The target is a TfoX N-terminal domain-containing protein from Limisphaerales, and the sequence shown may be just one domain of it. Its binding site spans strands and loops, mixing nonpolar side chains with polar and positively charged ones. The binder is a nanobody (VHH) of 124 residues.

Target sequence: MADGSFSQFVREQLDGLPGIAFRRMFGGEGLYLGETFFGILHRGRLYFKTDAASRPDYEAAGMGPFQPNARQCLPAYREVPAAVLEDAAQLSTWAMRAAQCHPQSKAKRSARRRPRR

Starting nanobody: DVQLVESGGGLVQPGGSLRLSCAYSGSIYEINQHDWYRQAPGKERELVAGIFGFDYGYADSTNYADSVKGRFTISRDSAKNTVYLQMNSLKPEDTAVYYCNAQYEDDDRRGSYWGQGTQVTVSS

Predicted structure:
Amino acid sequence: MADGSFSQFVREQLDGLPGIAFRRMFGGEGLYLGETFFGILHRGRLYFKTDAASRPDYEAAGMGPFQPNARQCLPAYREVPAAVLEDAAQLSTWAMRAAQCHPQSKAKRSARRRPRR
Amino acid sequence: DVQLVESGGGLVQPGGSLRLSCAYSGSIYEINQHDWYRQAPGKERELVAGIFGFDYGYADSTNYADSVKGRFTISRDSAKNTVYLQMNSLKPEDTAVYYCNAQYEDDDRRGSYWGQGTQVTVSS
């Protein structure tokens, strides 16, 4: 489902963010600030990355997790409330907050120990 | 264009373990959903496990058929373009050809790619 009018609306709402980019992904678009992935456009809905500090604001608005299909649920990404989506200044604030969440909180597996032998 | 190659099948005794690998290659973009299916003789192909995730995301999301929950674990290593199925506590009813599947969706095109399958036989 390519929701072109919704994607265009989101692009217009976020147009003022320096470095905003939209890139194709499975069934939709990924949102980036510079090189930082922070959001998902999927089947007419917008989801932002959350952490322990930001997630309660989404929950208080009754917003659920990203479910890319009937079998999968990614609770770290939460749907953006309509009131936020419709207010460009507020949407941009929430987007910047999402871009500062720590996506892999230290799976820092770059320090992955090579097997010794 | 996309190729999926399963490996790791074989003959194992009941209660044993096997780890299947599915290496994928080719020029498909935005593959985020990978599944394992299996097909026993005379039966329809059935979903065993699925995994969805982003390389830059928090964590992968997984699902399992009821018959394998607690015994099988799906995982992926995106740096190696590989999806794994760890199969523990194997039973004779797990005997089947196991197939790797990758689903893609890009603009107006949707579909999936299948591997050729790897045989798993659980028998004394």
């Amino acid at each position: 489902m390519a929701d072109g009018s919704f994607s265009q609306f989101v692009r217009e709402q976020l147009d003022g963010l320096p470095g905003i980019a939209f890139r194709r992904m499975f069934g939709g678009e990924g949102l980036y600030l510079g090189e930082t992935f922070f959001g998902i456009l999927h089947r007419g809905r917008l989801y932002f990355k959350t952490d322990a500090a930001s997630r309660p604001d989404y929950e208080a608005a009754g917003m659920g997790p990203f479910q890319p299909n009937a079998r999968q649920c990614l609770p770290a990404y939460r749907e953006v409330p309509a009131a936020v989506l419709e207010d460009a200044a507020q949407l941009s604030t929430w987007a910047m907050r999402a871009a500062q969440c720590h996506p892999q909180s230290k799976a820092k597996r770059s320090a992955r120990r090579r097997p010794r032998r | 264009d996309v190729q999926l190659v399963e490996s790791g099948g074989g003959l194992v005794q009941p209660g044993g373990s096997l780890r299947l690998s599915c290496a994928y290659s080719g020029s498909i973009y935005e593959i985020n959903q990978h599944d394992w299916y299996r097909q026993a003789p005379g039966k329809e192909r059935e979903l065993v496990a699925g995994i969805f995730g982003f390389d830059y995301g928090y964590a992968d999301s997984t699902n399992y058929a009821d018959s394998v929950k607690g015994r099988f674990t799906i995982s992926r290593d995106s740096a190696k373009n590989t999806v794994y199925l760890q199969m523990n506590s194997l039973k004779p009813e797990d005997t089947a050809v196991y197939y790797c599947n990758a689903q893609y969706e890009d603009d107006d095109r949707r579909g999936s790619y299948w591997g050729q399958g790897t045989q798993v036989t659980v028998s004394s």

Numbering runs sequentially along each chain and follows no antibody scheme. The starting nanobody meets the target with all three CDR loops and part of its framework. Every structure here is predicted, and every statement about binding is computed rather than measured. Each variant carries one or more replacements in the nanobody and is compared with the parent, the best design up to that point.

## Variant 1: A59T

Q: What does A59T, in CDR2, do to predicted binding?

A: Computed binding is essentially unchanged, and the starting design remains the parent. Binder A59 only grazes target L74, and threonine does the same. The added methyl and hydroxyl groups appear to find neither a useful partner nor an obstacle.

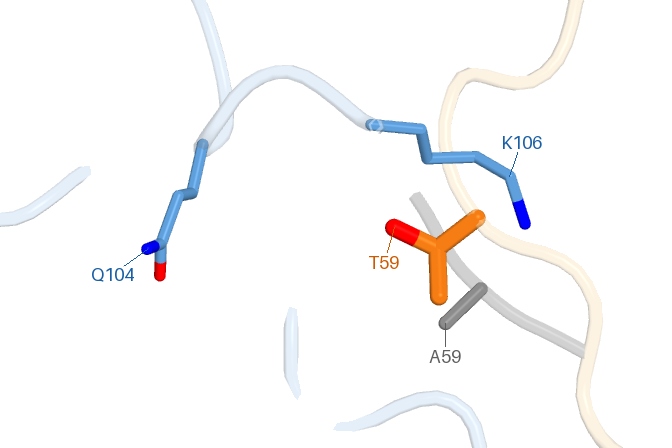
A59T is shown near target Q104 and K106, with the old side chain in gray, the new one in orange and target residues in blue. Only one of the repeated predictions is pictured each time, with dashes for its possible hydrogen bonds; some don't hold up in repeat predictions, and the text doesn't count them.

## Variant 2: F52L/D106N

Q: How does the nanobody fare with F52L/D106N, in CDR2 and CDR3?

A: The calculation strongly disfavors the pair, and neither replacement is kept. In the parent, binder F52 nestles among target F26, F66, P68, Q72 and L74, while binder D106 just brushes target R24. The variant cannot be placed reliably on the target. Leucine gives up an aromatic ring and asparagine gives up a negative charge, but this variant cannot separate their effects.

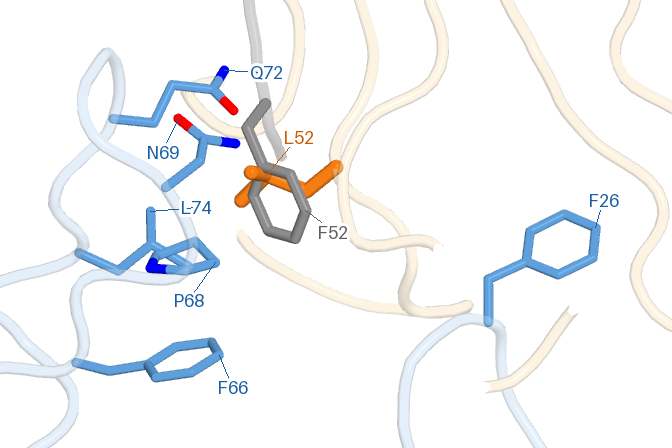
A close-up shows F52L with target F26, F66, P68, N69, Q72 and L74.

## Variant 3: D35A/Y56F

Q: What follows from combining D35A with Y56F in CDR2?

A: Computed binding goes down sharply, so the parent stays. Binder D35 forms a salt bridge with target R71, and binder Y56 rests against target F37. Alanine cannot make that bridge, whereas phenylalanine keeps the ring and loses only a hydroxyl. The lost charge is a plausible cause, though it is not isolated here and the variant has no trustworthy pose.

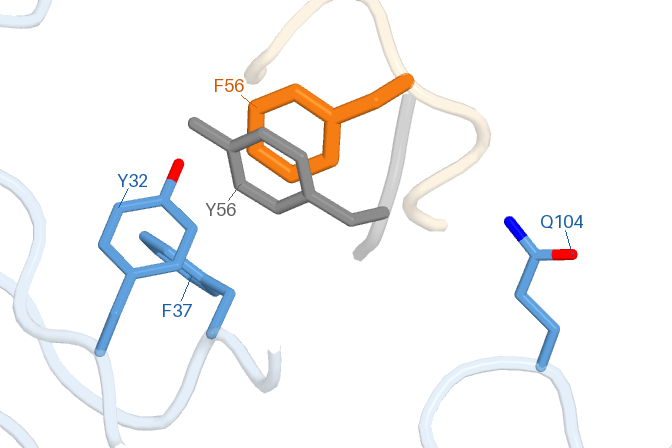
Y56F is shown with target Y32, F37 and Q104, with the variant laid onto the earlier design's pose.

## Variant 4: Q33D

Q: What is the effect of Q33D, in CDR1?

A: It is expected to hurt a great deal and is dropped. Binder Q33 makes a hydrogen bond to target N69, and with aspartate the prediction no longer settles on a dependable complex. Aspartate is shorter, charged and unable to donate a hydrogen bond, so glutamine's reach and neutral amide may both matter.

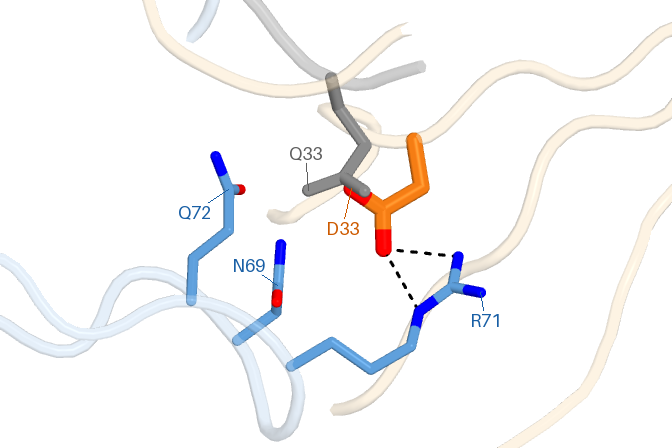
Q33D appears beside target N69, R71 and Q72.

## Variant 5: F52I

Q: How does the calculation treat F52I, in CDR2?

A: It is heavily disfavored, and F52 stays. The parent's ring lies in a largely nonpolar patch that includes target F26, F66, P68 and L74. Isoleucine is also nonpolar, but it is smaller and branches close to the backbone, and no reliable pose emerges. The patch seems to need a particular shape as well as hydrophobic character.

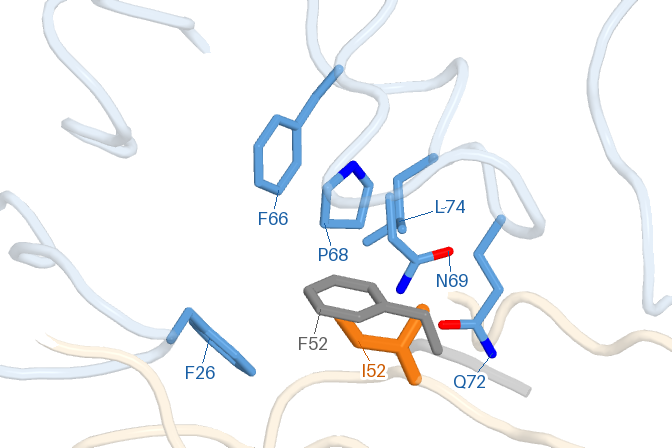
F52I is drawn among target F26, F66, P68, N69, Q72 and L74.

## Variant 6: Y104F

Q: What happens with Y104F, in CDR3?

A: Computed binding goes down, and the parent is retained. Binder Y104 makes only glancing contact with target F26, yet removing its hydroxyl leaves the placement of the nanobody uncertain. The contacts do not explain this result.

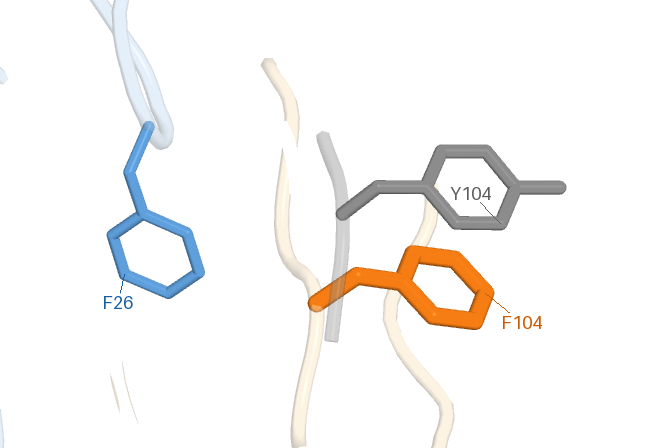
The view shows Y104F and target F26.

## Variant 7: Q33Y

Q: Where does Q33Y, in CDR1, leave the design?

A: The replacement is expected to hurt badly, so it is not carried forward. Tyrosine substitutes a large, rigid ring for the flexible glutamine that hydrogen-bonds to target N69, and the modelled complex becomes unreliable. Together with Q33D, this suggests that a polar group alone is not enough: it probably needs glutamine's length and geometry.

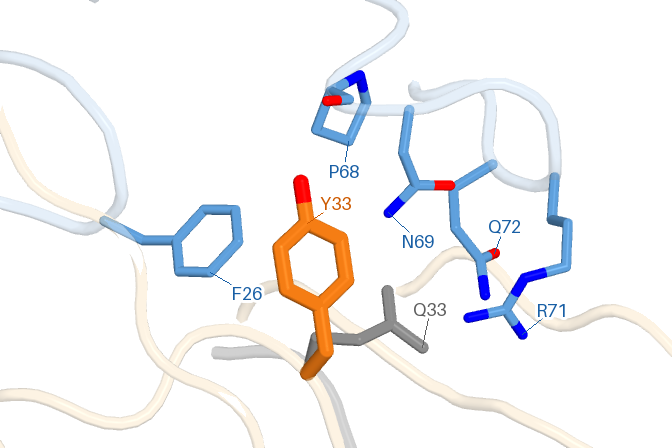
Q33Y is shown with target F26, P68, N69, R71 and Q72, with the variant laid onto the earlier design's pose.

## Variant 8: F52L/Y58F

Q: What comes of F52L/Y58F, both in CDR2?

A: Computed binding falls steeply, and both replacements are discarded. Binder F52 loses the ring that sits against target F26, F66 and their neighbors. Binder Y58, which only skims target Y77, loses its hydroxyl. No dependable pose remains. F52I makes position 52 the likelier cause, but a contribution from Y58F cannot be excluded.

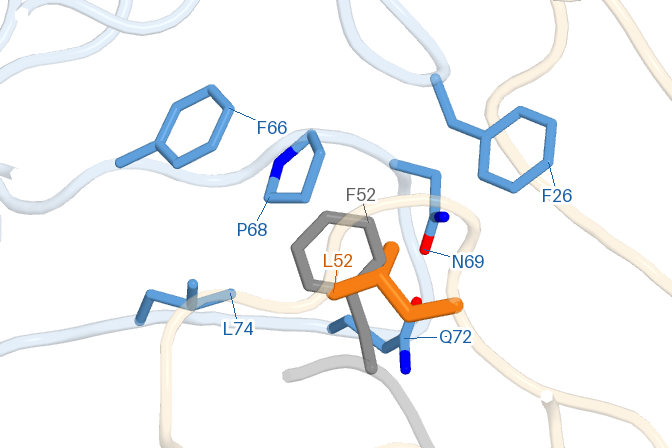
F52L is pictured with target F26, F66, P68, N69, Q72 and L74.

## Variant 9: G50R

Q: How does G50R, in CDR2, compare with the parent?

A: The calculation disfavors it by a wide margin, and glycine is kept. Binder G50 lies just within reach of target R71 and Q72, and the arginine variant finds no convincing placement. Glycine has no side chain, so it may be leaving room for those target residues. Arginine would crowd that space and bring a positive charge near R71.

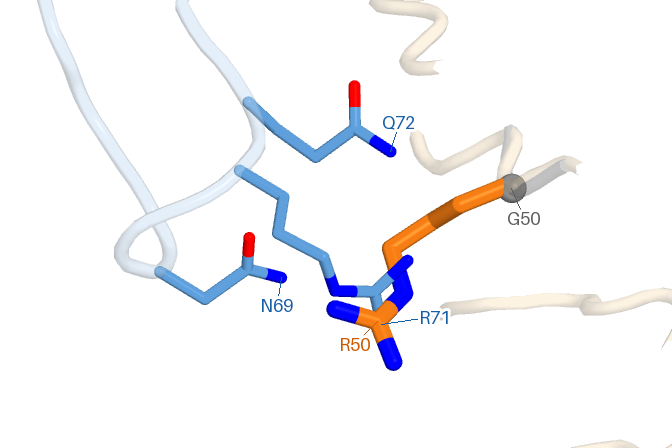
G50R is shown with target N69, R71 and Q72, with the variant laid onto the earlier design's pose.

## Variant 10: G50H

Q: What does the prediction make of G50H?

A: Computed binding goes down a long way, leaving the parent in place. Histidine puts a ring where binder G50 lightly meets target R71 and Q72, and the pose is unresolved. Because histidine is mostly uncharged, repulsion is unlikely to explain both this result and G50R. Crowding, or the loss of glycine's backbone freedom, would fit both.

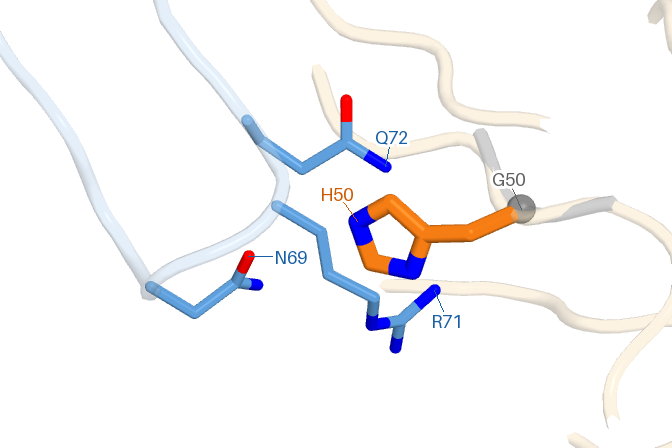
G50H appears with target N69, R71 and Q72, with the variant laid onto the earlier design's pose.

## Variant 11: F52Y/Y58H

Q: What is the outcome of F52Y/Y58H, in CDR2?

A: The pair is expected to hurt severely and is set aside. Tyrosine keeps the ring of binder F52 but adds a hydroxyl in the mostly nonpolar surroundings of target F66, P68 and L74. Histidine makes binder position 58, at the edge of target Y77, smaller and more polar. The hydroxyl may be hard to accommodate, but with paired replacements and no reliable pose, the cause stays open.

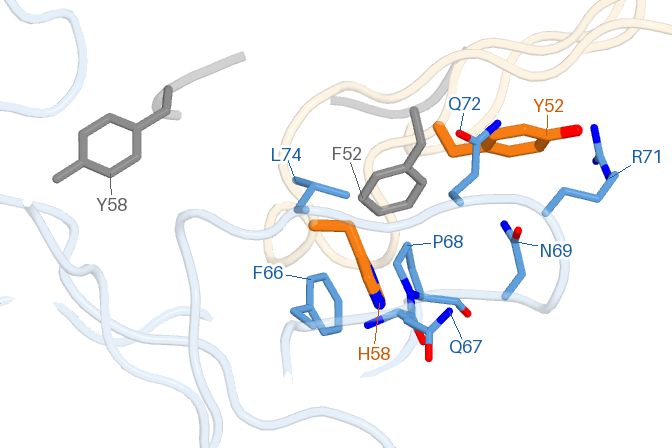
Y58H and F52Y are shown with target F66, Q67, P68, N69, R71, Q72 and L74, with the variant laid onto the earlier design's pose.

## Variant 12: Y58M

Q: How does Y58M, in CDR2, turn out?

A: It is disfavored by the calculation, so Y58 stays. Tyrosine has only marginal contact with target Y77, whereas methionine settles against target F37, I40, L74 and Y77. That nonpolar setting should suit methionine, so the contacts do not account for the decline. Touching more of the target does not necessarily improve predicted binding.

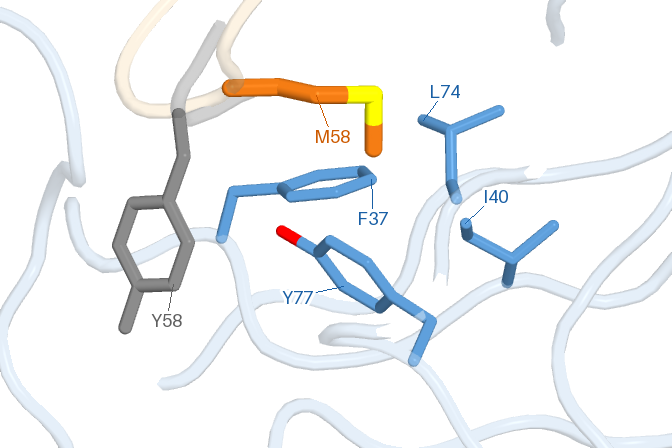
Y58M is shown with target F37, I40, L74 and Y77, with the old binder laid onto the new pose.

## Variant 13: G50S/R110Y

Q: What results from G50S/R110Y, in CDR2 and CDR3?

A: Computed binding drops greatly, and neither replacement survives. Binder R110 sits near the like charge of target R43, so a neutral tyrosine could in principle relieve repulsion. Serine, meanwhile, adds a small side chain at binder position 50, beside target R71 and Q72. The complex cannot be modelled with confidence. The result fits a preference for glycine at 50, but the effect of R110Y alone is unknown.

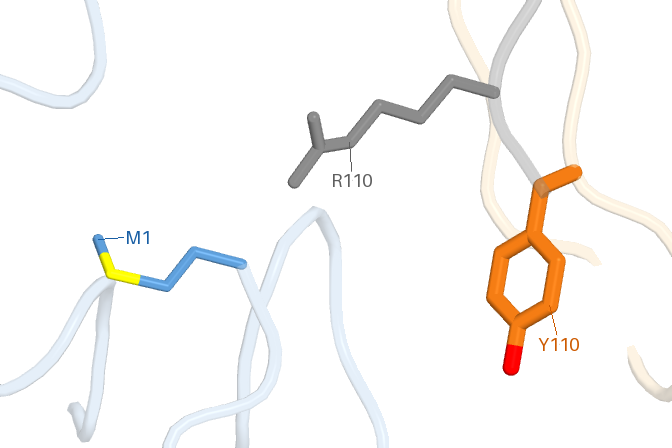
R110Y is shown with target M1, with the variant laid onto the earlier design's pose.

## Variant 14: F54V

Q: What does F54V, in CDR2, do to the design?

A: Computed binding goes up, and this variant becomes the parent. Binder F54 lies against target M25, I40, F66 and L74. Valine keeps M25 and I40 but exchanges F66 and L74 for F37 and Y77. Next door, binder D55 gains contact with target F37 and a salt bridge to target K49. The smaller side chain probably lets the loop reseat, keeping nonpolar contact while bringing opposite charges together.

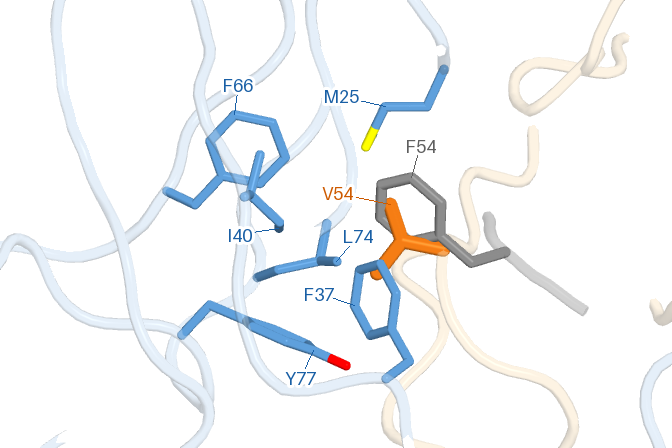
F54V is drawn with target M25, F37, I40, F66, L74 and Y77.

## Variant 15: F52L

Q: How does F52L fare on the parent that carries F54V?

A: The calculation strongly disfavors it, and the parent is unchanged. Binder F52 still fits among target F26, F66, P68, Q72 and L74, and leucine leaves no credible pose. Here F52L acts alone, so it is enough to cause the decline. A smaller aliphatic side chain suits position 54, but apparently cannot stand in for the flat ring at 52.

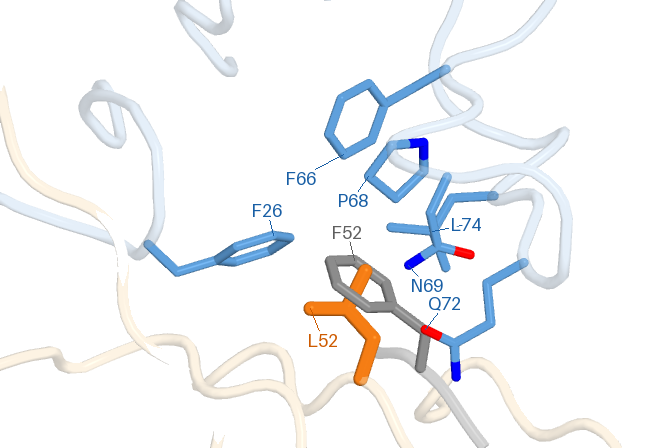
The close-up shows F52L amid target F26, F66, P68, N69, Q72 and L74.

## Variant 16: I28S/Y56L

Q: What is predicted for I28S/Y56L, in CDR1 and CDR2?

A: The pair is expected to help, and it joins F54V in the new parent. Binder position 28 has no lasting target contact as either isoleucine or serine. Binder Y56, which lay against target F37 at the start, by this stage only brushes target S105, K106 and K108, and leucine makes no persistent contact. These contacts do not explain the gain. An indirect effect on loop shape is possible, and neither replacement can be credited separately.

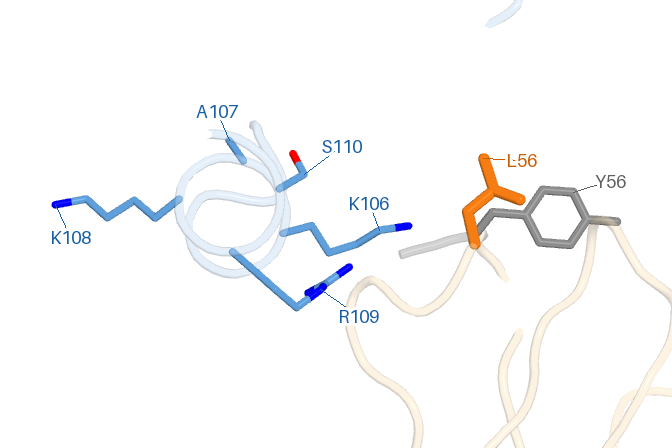
Y56L is shown near target K106, A107, K108, R109 and S110.

## Variant 17: F52L/D108R

Q: How does F52L/D108R, in CDR2 and CDR3, compare with this parent?

A: Computed binding goes down markedly, so both replacements are rejected. Binder D108 has no consistent target contact, while binder F52 remains seated against target F26, F66, P68, Q72 and L74. The variant's position on the target is uncertain. F52L alone gives a large decline on the previous parent, so little can be concluded about reversing the charge at 108.

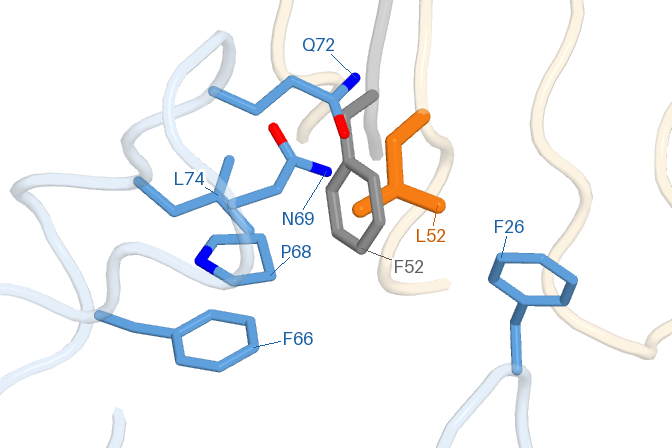
F52L is displayed with target F26, F66, P68, N69, Q72 and L74.

## Variant 18: F52L

Q: What does F52L do by itself on the I28S/F54V/Y56L parent?

A: It is expected to hurt greatly, and the parent stands. Without the ring of binder F52 against target F26, F66, P68, Q72 and L74, the prediction again yields no dependable complex. The replacements elsewhere do not appear to lessen the reliance on this phenylalanine.

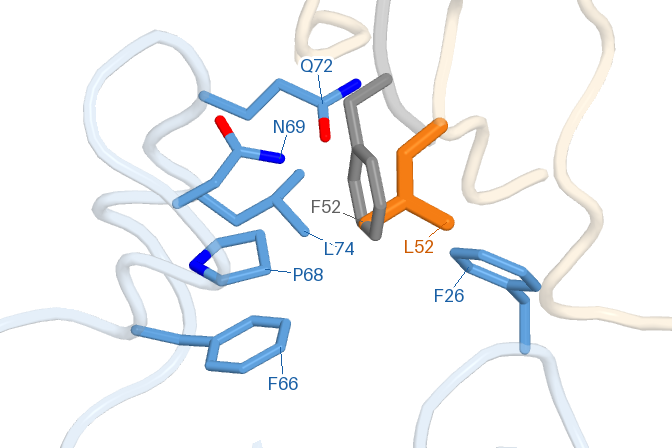
This view places F52L beside target F26, F66, P68, N69, Q72 and L74.

## The resulting design

The best design is variant 16, which carries I28S/F54V/Y56L. Its computed binding is far better than that of the start, although the predicted interface is only moderately confident.

Final nanobody: DVQLVESGGGLVQPGGSLRLSCAYSGSSYEINQHDWYRQAPGKERELVAGIFGVDLGYADSTNYADSVKGRFTISRDSAKNTVYLQMNSLKPEDTAVYYCNAQYEDDDRRGSYWGQGTQVTVSS

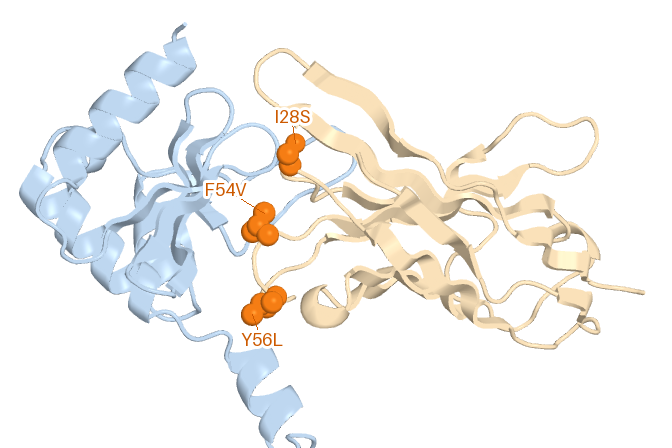
The whole final complex shows the target in pale blue, the binder in pale orange and side chains that differ from the start as orange spheres.

## What this target wants

The predictions favor a nonpolar core in CDR2. Binder position 52 calls for phenylalanine, set against target F26, F66, P68, Q72 and L74. Position 54 does better with a compact valine, which meets target M25, F37, I40 and Y77. Tyrosine is favored over methionine at 58. In the final model it lies against target K49, A76, Y77, H102 and P103 and hydrogen-bonds to the backbone of T50. Serine at 28 and leucine at 56 are favored as a pair.

Around this core, the model pairs acidic binder residues with basic target residues: D35 with R71, D55 with K49, E105 with R43 and D106 with R24. Binder Q33 hydrogen-bonds to target N69, N32 and E105 engage the target's F26–G27 loop, and framework S61, T62 and N63 hydrogen-bond along target R71 to C73. Most of these contacts are not tested individually, so their separate worth is uncertain.

The predictions argue against aliphatic side chains at binder position 52, bulky ones at 50, aspartate or tyrosine at 33, and removal of the Y104 hydroxyl. They favor keeping G50 and Y104 even though both make little contact with the target.